User: The target is a carboxylate-amine ligase, or possibly one domain of it: MKYKLFRSPGDLDKAVRKHELVAVETGKNIDDVADALIRAVRDDLAEMPEYAHCETAAYAPEPVQEHRRVRRYQYEMMGVVYPQYAEKNILIDYGVIEEAE

The starting binder is a nanobody, numbered sequentially along its chain: QVQLVESGGGSVQAGGSLRLSCAASGSTSGVILYGWYRQAPGKQRELVAAIDDIDYTNYADFVKGRFTISRDNAKNTVYLQMNSLKPEDTAVYYCKAREPIPPRSPDVYEYWGQGTQVTVSS

The two are predicted to dock like this:
């Protein structure tokens, strides 16, 4: 299975045309690549110049709920940036496309 | 609830080494990020190093390879190995943990230790 990680700018109606491919991971299933996808989200956050000096986190991929599933993503992930002196954390959404190969 | 207790601080001459420990206790399974911070008198508290639940690490630029963060899950303990210490590293060092509440929330509860003094003399 091939897992393509995309950064979403937060507008799902435009996500496929505007979002960027961040990483491609290969494994047997989503659990097999979960840690690699988490690292890829963390690396993507670290490469953003405005957040390069911040603590960050990433959550493991979760299935998109069946009744809300957009056929573009089978899984979703969230990156979080913790600014040292800002009032609130910054959310960056990611989508994962699962492809047979 | 998470409790954090730092140890391993002390006085050392420039060029010396210290190893800080942060023992975590309580309901620690929800913690996603541990960090070391430091604060010198009259200065703002600043990040030194952080480690997440898959051992992804990041360091402040001033560390320049001198410090290493690590953890031992069996002991619920986070370490900061500090080598090549300089007088400007003199500060109180704090351990911090972040726990999303509810799980997977971007909002986190922060737990702080009481701090441990590190003094580096010329």
């Amino acid at each position: 299975m091939k897992y393509k990680l995309f950064r979403s700018p937060g507008d799902l109606d435009k996500a496929v045309r505007k979002h960027e491919l961040v990483a491609v991971e290969t494994g047997k299933n989503i659990d097999d690549v979960a840690d690699a996808l988490i690292r890829a989200v963390r690396d993507d956050l670290a490469e953003m110049p405005e957040y390069a000096h911040c603590e960050t986190a990433a959550y493991a991929p979760e299935p998109v709920q069946e009744h809300r599933r957009v056929r573009r993503y089978q899984y979703e992930m969230m990156g979080v940036v913790y600014p040292q002196y800002a009032e609130k954390n910054i959310l960056i959404d990611y989508g994962v496309i699962e492809e047979a190969e | 609830q998470v409790q954090l207790v730092e140890s391993g601080g002390g006085s050392v001459q420039a060029g010396g080494s210290l190893r800080l420990s942060c023992a975590a206790s309580g309901s620690t399974s929800g913690v996603i990020l541990y960090g070391w911070y430091r604060q010198a008198p009259g200065k703002q508290r600043e990040l030194v190093a952080a480690i997440d639940d898959i051992d992804y690490t990041n360091y402040a630029d001033f560390v320049k390879g001198r410090f290493t963060i690590s953890r031992d899950n069996a002991k619920n303990t986070v370490y900061l190995q500090m080598n090549s210490l300089k007088p400007e590293d003199t500060a109180v060092y704090y351990c911090k943990a972040r726990e999303p509440i509810p799980p997977r929330s971007p909002d986190v509860y922060e737990y702080w230790g009481q701090g441990t003094q590190v003094t580096v003399s010329s």

Reply: Every structure and binding outcome here is a prediction from a modelled interface, not a measurement.

User: What happens if the nanobody's Ile32 goes to Ala and its Pro100 to Val?

Reply: Computed binding goes down sharply. In the parent sequence, Ile32 in CDR1 packs against the target's Tyr59, which Pro100 in CDR3 only grazes. The variant has no reliable pose. Alanine may leave that aromatic ring poorly covered, but the two mutations' effects cannot be separated.

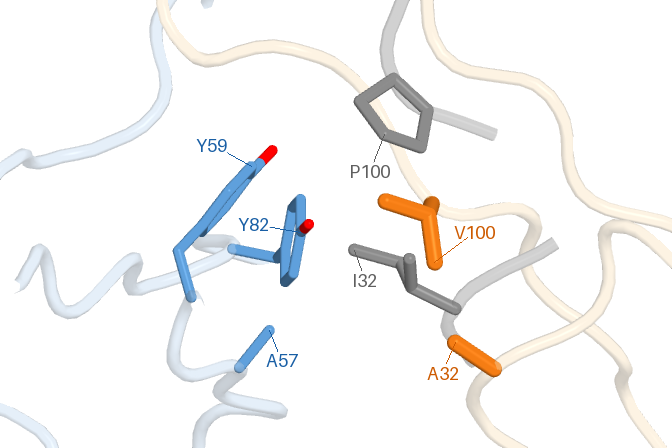
Ile32 to Ala and Pro100 to Val near the target's Ala57, Tyr59 and Tyr82, with old side chains gray, new ones orange and target residues blue. In every panel, a dashed line is a polar contact in that particular model; the text counts only contacts that most of the models share.

User: What about Asp107 to Glu, in CDR3?

Reply: The modelled interface deteriorates. Asp107 only brushes the target's Asn89, yet lengthening it by one carbon, with the same charge, leaves the docking uncertain. So faint a contact does not explain the loss.

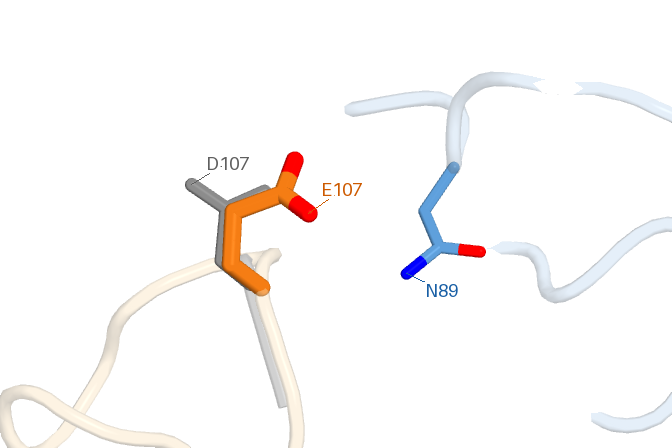
Asp107 to Glu beside the target's Asn89.

User: And Pro100 to Arg on its own?

Reply: This variant is less likely to bind, by the model, and has no dependable placement. Proline contributes little contact with the target's Tyr59, but its ring restricts the backbone, so it may help hold CDR3 in shape.

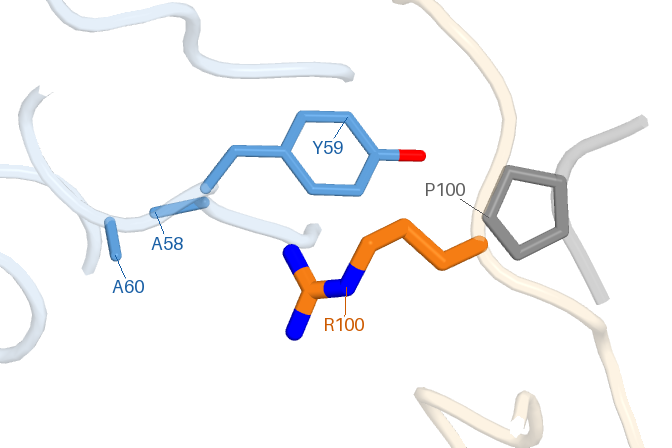
Pro100 to Arg, overlaid on the parent's pose, with the target's Ala58, Tyr59 and Ala60.

User: How does Tyr56 to Asn fare in CDR2?

Reply: Computed binding drops steeply. Tyr56 lies against Arg39, Arg42 and Asp43 on a target helix and hydrogen-bonds to Asp43. With asparagine, the complex is no longer confidently modelled. Its amide can form hydrogen bonds, but probably lacks the reach and broad face to cover those long side chains.

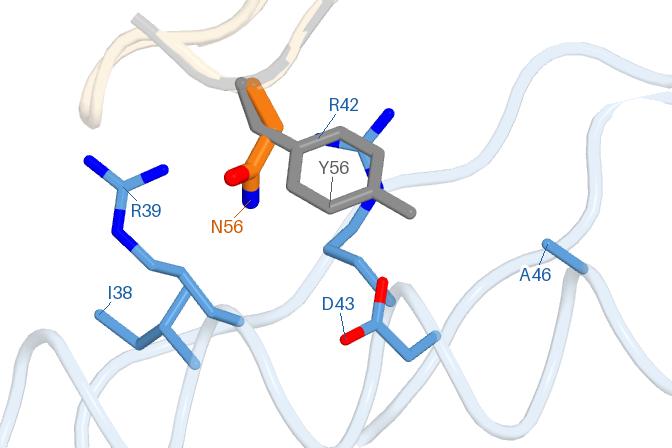
Tyr56 to Asn, overlaid on the parent's pose, with the target's Arg39, Arg42 and Asp43.

User: Suppose Ile32 goes to Val and Pro106 to Ser.

Reply: The modelled interface deteriorates badly, with no settled pose. Valine trims the side chain resting on the target's Tyr59. Pro106 in CDR3 sits on the target's Met78, Val80 and Leu91, with a backbone hydrogen bond to Asn89. Small, polar serine seems ill suited to that greasy patch, though either mutation could be responsible.

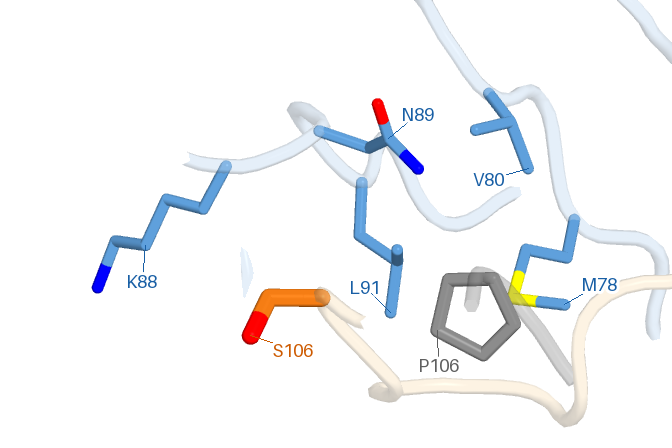
Pro106 to Ser, overlaid on the parent's pose, with the target's Met78, Val80, Asn89 and Leu91.

User: What does Ile54 to Leu do?

Reply: By the model, the nanobody becomes far less likely to bind. Ile54 in CDR2 nestles against Asp35, Ile38 and Arg39 of the target helix, and its backbone hydrogen-bonds to Arg39. Leucine yields no trustworthy pose. It is the same size but branches farther from the backbone, which suggests that shape matters here.

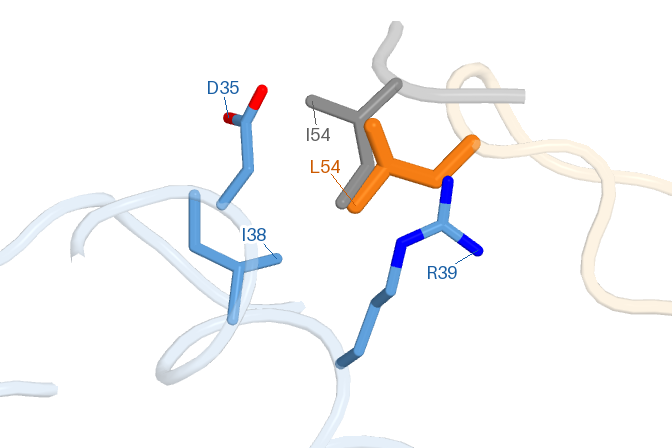
Ile54 to Leu against the target's Asp35, Ile38 and Arg39.

User: And Val108 to Tyr, in CDR3?

Reply: Computed binding falls a long way. Val108 packs against the target's Tyr82, whereas the tyrosine variant cannot be placed with confidence. Two aromatic rings can stack, but this spot may have room only for a compact side chain.

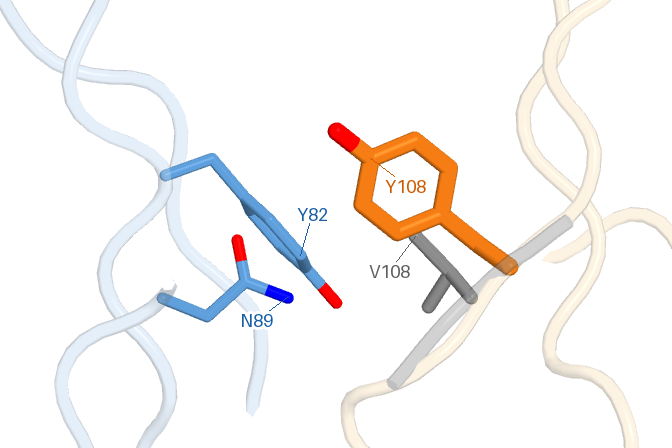
Val108 to Tyr near the target's Tyr82 and Asn89.

User: What follows from Arg104 to Pro?

Reply: The modelled interface suffers a large loss. Arg104 in CDR3 packs on the target's Tyr59 and Glu62, forms a salt bridge with Glu62 and hydrogen-bonds to the backbone of Ala60. Proline has neither the charge nor the length for this, which plausibly explains why no clear pose remains.

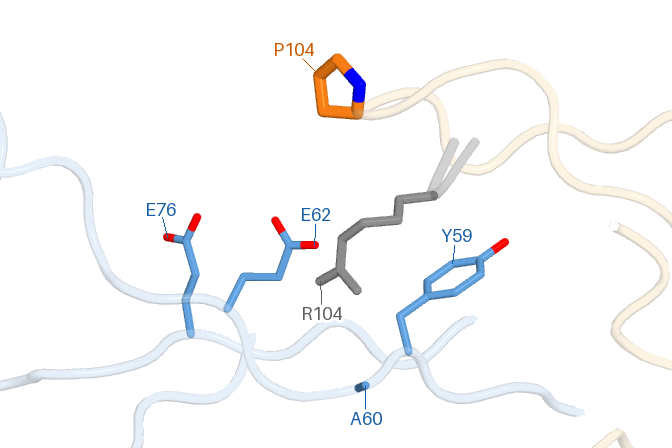
Arg104 to Pro, overlaid on the parent's pose, with the target's Tyr59, Ala60 and Glu62.

User: How about Pro100 to Leu?

Reply: This variant is much less likely to bind, by the model. Leucine might seem able to extend proline's light touch on the target's Tyr59, but the docking becomes unreliable. With both charged and hydrophobic replacements losing ground, proline's hold on the loop is a reasonable inference.

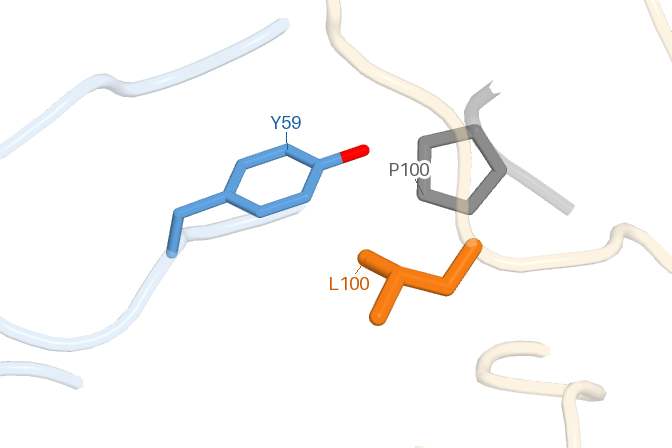
Pro100 to Leu beside the target's Tyr59.

User: And Asp107 to Gln?

Reply: Computed binding goes down, and the pose is uncertain. Glutamine is longer than aspartate, like glutamate, but uncharged. Since both lose out, the short side chain may matter in some way that its marginal contact with the target's Asn89 does not reveal.

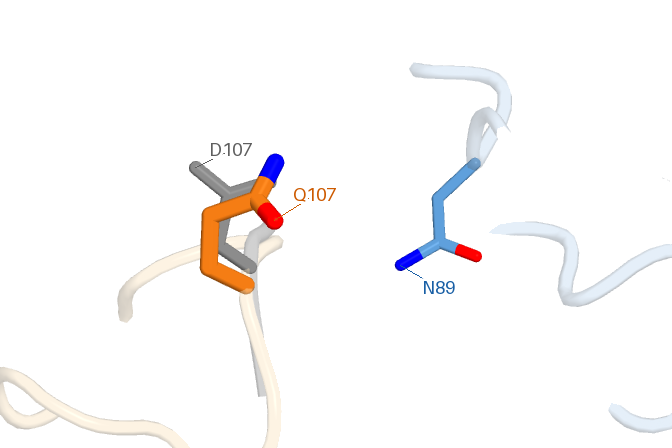
Asp107 to Gln beside the target's Asn89.

User: What does Asp53 to Arg do in CDR2?

Reply: The modelled interface improves greatly, and this variant becomes the parent sequence. Neither residue makes a lasting contact with the target, and the neighbouring Ile54 even loses its backbone hydrogen bond to the target's Arg39. The contacts do not explain the gain. Reversing the charge might act indirectly, through the loop's shape or longer-range electrostatics.

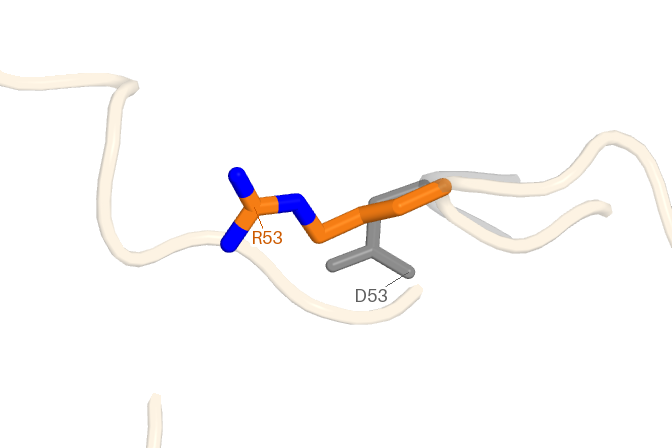
Asp53 to Arg, with no target residue close enough to be drawn.

User: What about Ser105 to Ile, in CDR3?

Reply: Computed binding goes down heavily from the new parent sequence. Ser105 hydrogen-bonds through its backbone to Tyr59 on a target strand. Isoleucine could in principle keep that bond, but gives no convincing pose, perhaps because its bulk keeps the backbone from approaching.

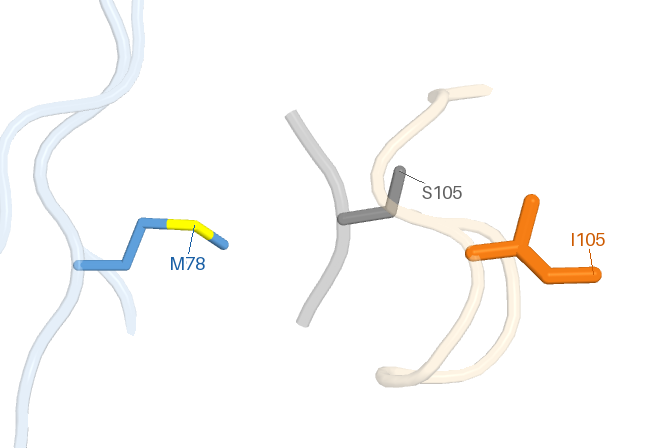
Ser105 to Ile, overlaid on the parent's pose, with the target's Met78.

User: Take Tyr56 to Ser together with Asn58 to Val.

Reply: The pair makes binding far less likely, by the model, and leaves the docking unresolved. Serine removes the ring spanning the target's Arg39, Arg42 and Asp43, while Asn58 in CDR2 has only a glancing contact with Arg42 to lose. The result resembles Tyr56 to Asn, although valine may contribute.

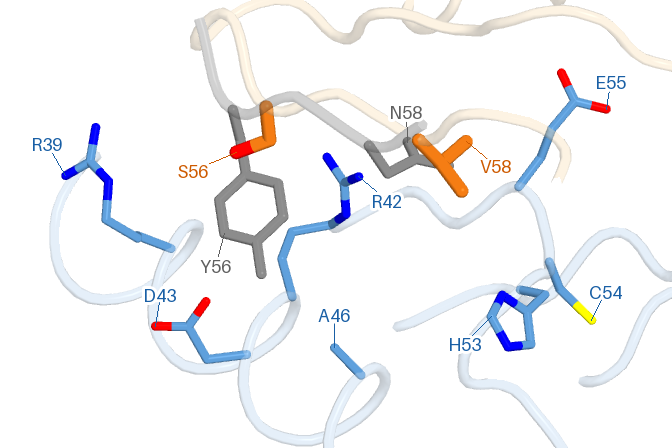
Tyr56 to Ser and Asn58 to Val near the target's Arg39, Arg42 and Asp43.

User: And Tyr56 to Ile with Pro106 to Asn?

Reply: The modelled interface deteriorates severely, with no credible pose. Isoleucine lacks the hydroxyl and flat ring that tyrosine offers the target helix. Asparagine puts a polar amide where Pro106 now rests on the target's Val80 and Leu91. Either could account for the decline.

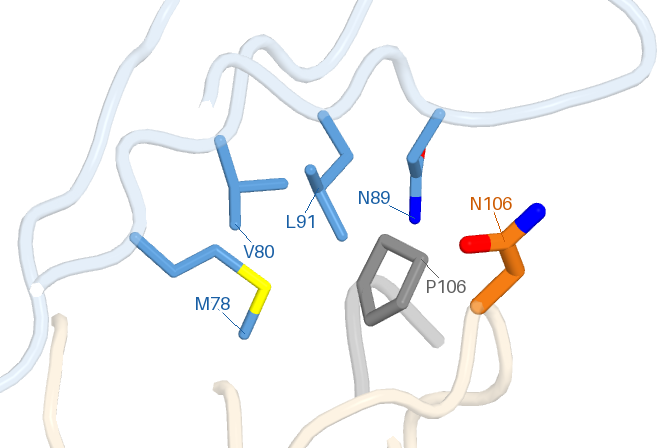
Pro106 to Asn, overlaid on the parent's pose, with the target's Met78, Val80, Asn89 and Leu91.

User: What happens with Pro106 to Val and Val108 to Thr?

Reply: Computed binding goes up, and both mutations join the parent sequence. Val106 keeps proline's packing on the target's Val80 and Leu91 and its backbone bond to Asn89, and adds packing on Met78 and Asn89. Thr108, about valine's size, still rests on the target's Tyr82.

Elsewhere, the nanobody's Tyr37 gains packing on the target's Gln84, its Arg45 a backbone hydrogen bond to the target's Tyr85, and its Tyr56 a bond to the backbone of the target's Asp43. Fuller coverage of the hydrophobic patch may help, but neither mutation is tested alone.

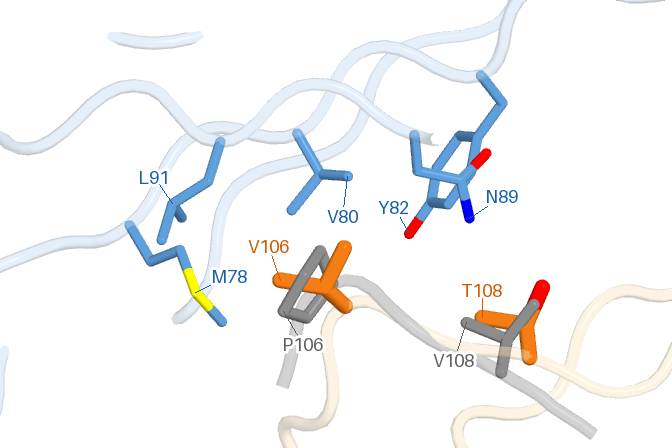
Pro106 to Val and Val108 to Thr with the target's Met78, Val80, Tyr82, Asn89 and Leu91.

User: How does Gly35 to Thr fare in CDR1?

Reply: The model makes this variant more likely to bind, so it is the new parent sequence. Glycine has no stable contact, whereas threonine packs against the target's Glu55 and hydrogen-bonds to it. A small hydroxyl side chain suits a carboxylate, and this probably outweighs the nanobody's Tyr37 losing its packing on the target's Gln84.

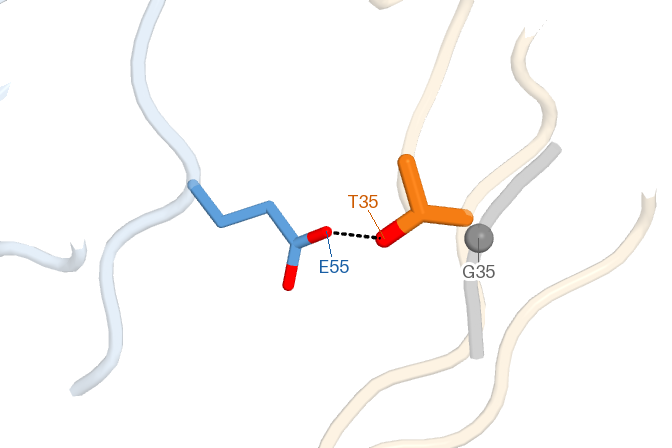
Gly35 to Thr beside the target's Glu55.

User: And Leu33 to Val, also in CDR1?

Reply: The modelled interface deteriorates. Leu33 packs against the target's Glu55, which the shorter valine scarcely reaches. The nanobody's Val106 also loses contact with the target's Met78. Leucine's extra length appears to help seat the binder.

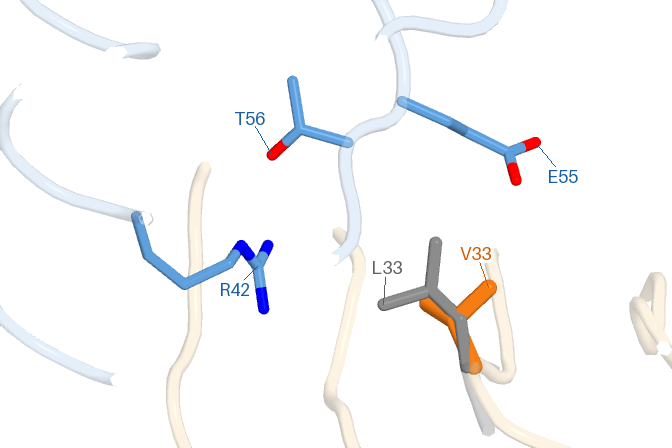
Leu33 to Val near the target's Arg42, Glu55 and Thr56.

User: What about Tyr56 to Val with Arg98 to Tyr?

Reply: Computed binding plunges, and no firm pose emerges. Tyr56 now hydrogen-bonds to the backbone of the target's Arg42 and Asp43 as well as making its original contacts, and valine's side chain can form no such bonds. Arg98 in CDR3 packs on the target's Tyr82 and forms a salt bridge with Glu55, which neutral tyrosine cannot replace. Their shares of the loss are unknown.

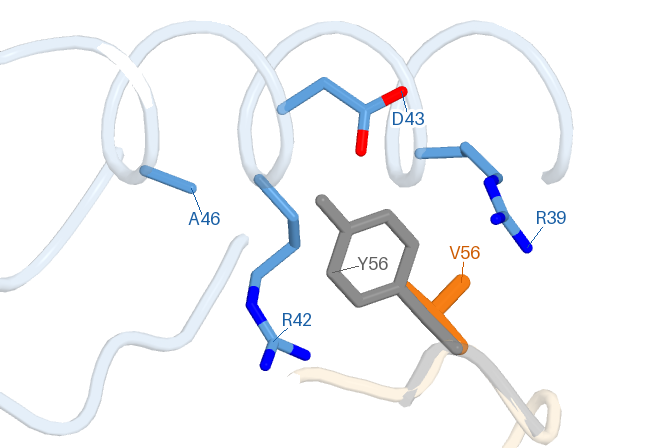
Tyr56 to Val near the target's Arg39, Arg42, Asp43 and Ala46.

User: And Asp52 to Leu with Ser105 to Pro?

Reply: Binding becomes much less likely, by the model, and the placement is doubtful. Leucine cannot keep the salt bridge from Asp52 in CDR2 to the target's Arg42. Proline stiffens the backbone and removes its amide hydrogen just where Ser105 bonds to the target's Tyr59. Both are plausible causes.

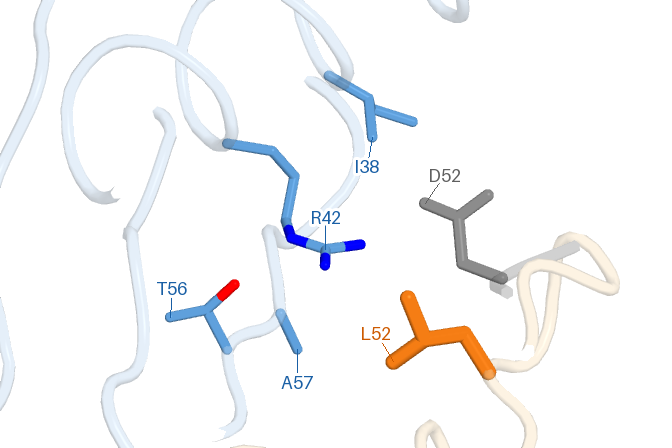
Asp52 to Leu near the target's Ile38, Arg42, Thr56 and Ala57.

User: Which design comes out best overall?

Reply: It carries Gly35 to Thr, Asp53 to Arg, Pro106 to Val and Val108 to Thr. Its interface is confidently modelled, and its computed binding is far above that of the starting nanobody.

Its sequence is: QVQLVESGGGSVQAGGSLRLSCAASGSTSGVILYTWYRQAPGKQRELVAAIDRIDYTNYADFVKGRFTISRDNAKNTVYLQMNSLKPEDTAVYYCKAREPIPPRSVDTYEYWGQGTQVTVSS

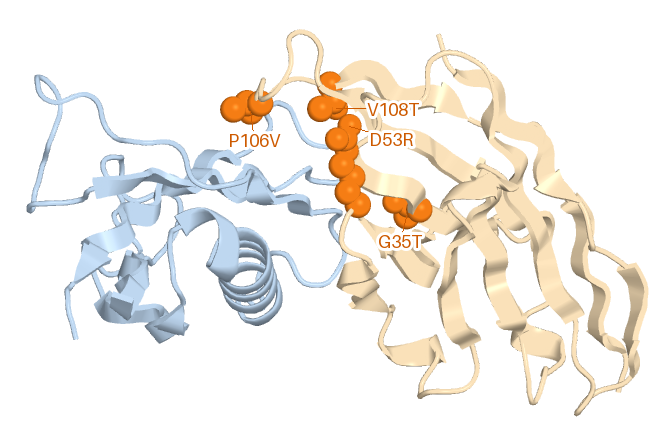
The final complex, with the target pale blue, the binder pale orange and side chains that differ from the start as orange spheres.

User: What does this target want from a binder?

Reply: The predictions favor surrounding the target's Glu55 with hydrogen-bond donors, positive charges and close packing. The binder supplies these through Thr35 and Tyr37, Lys96 and Arg98, and Leu33 and Leu47, respectively. Against the target helix, they favor the binder's aromatic Tyr56, branched Ile54 and acidic Asp52.

Around the target's Tyr59 and Glu62, they favor the binder's hydrophobic Ile32, long cationic Arg104 and small Ser105. The target's Met78 and Leu91 appear to suit a compact hydrophobic residue at binder position 106, and its Tyr82 a small one at 108. The binder's Arg53, Pro100 and Asp107 are preferred despite little or no contact.

The predictions argue against shrinking the binder's Tyr56 or Leu33, reshaping Ile54, lengthening Asp107, adding bulk at 105 or 108, or replacing Pro100 or Arg104. Less certainly, because these appear only in paired mutations, they disfavor trimming Ile32, making position 106 polar, or removing the charges at 52 and 98.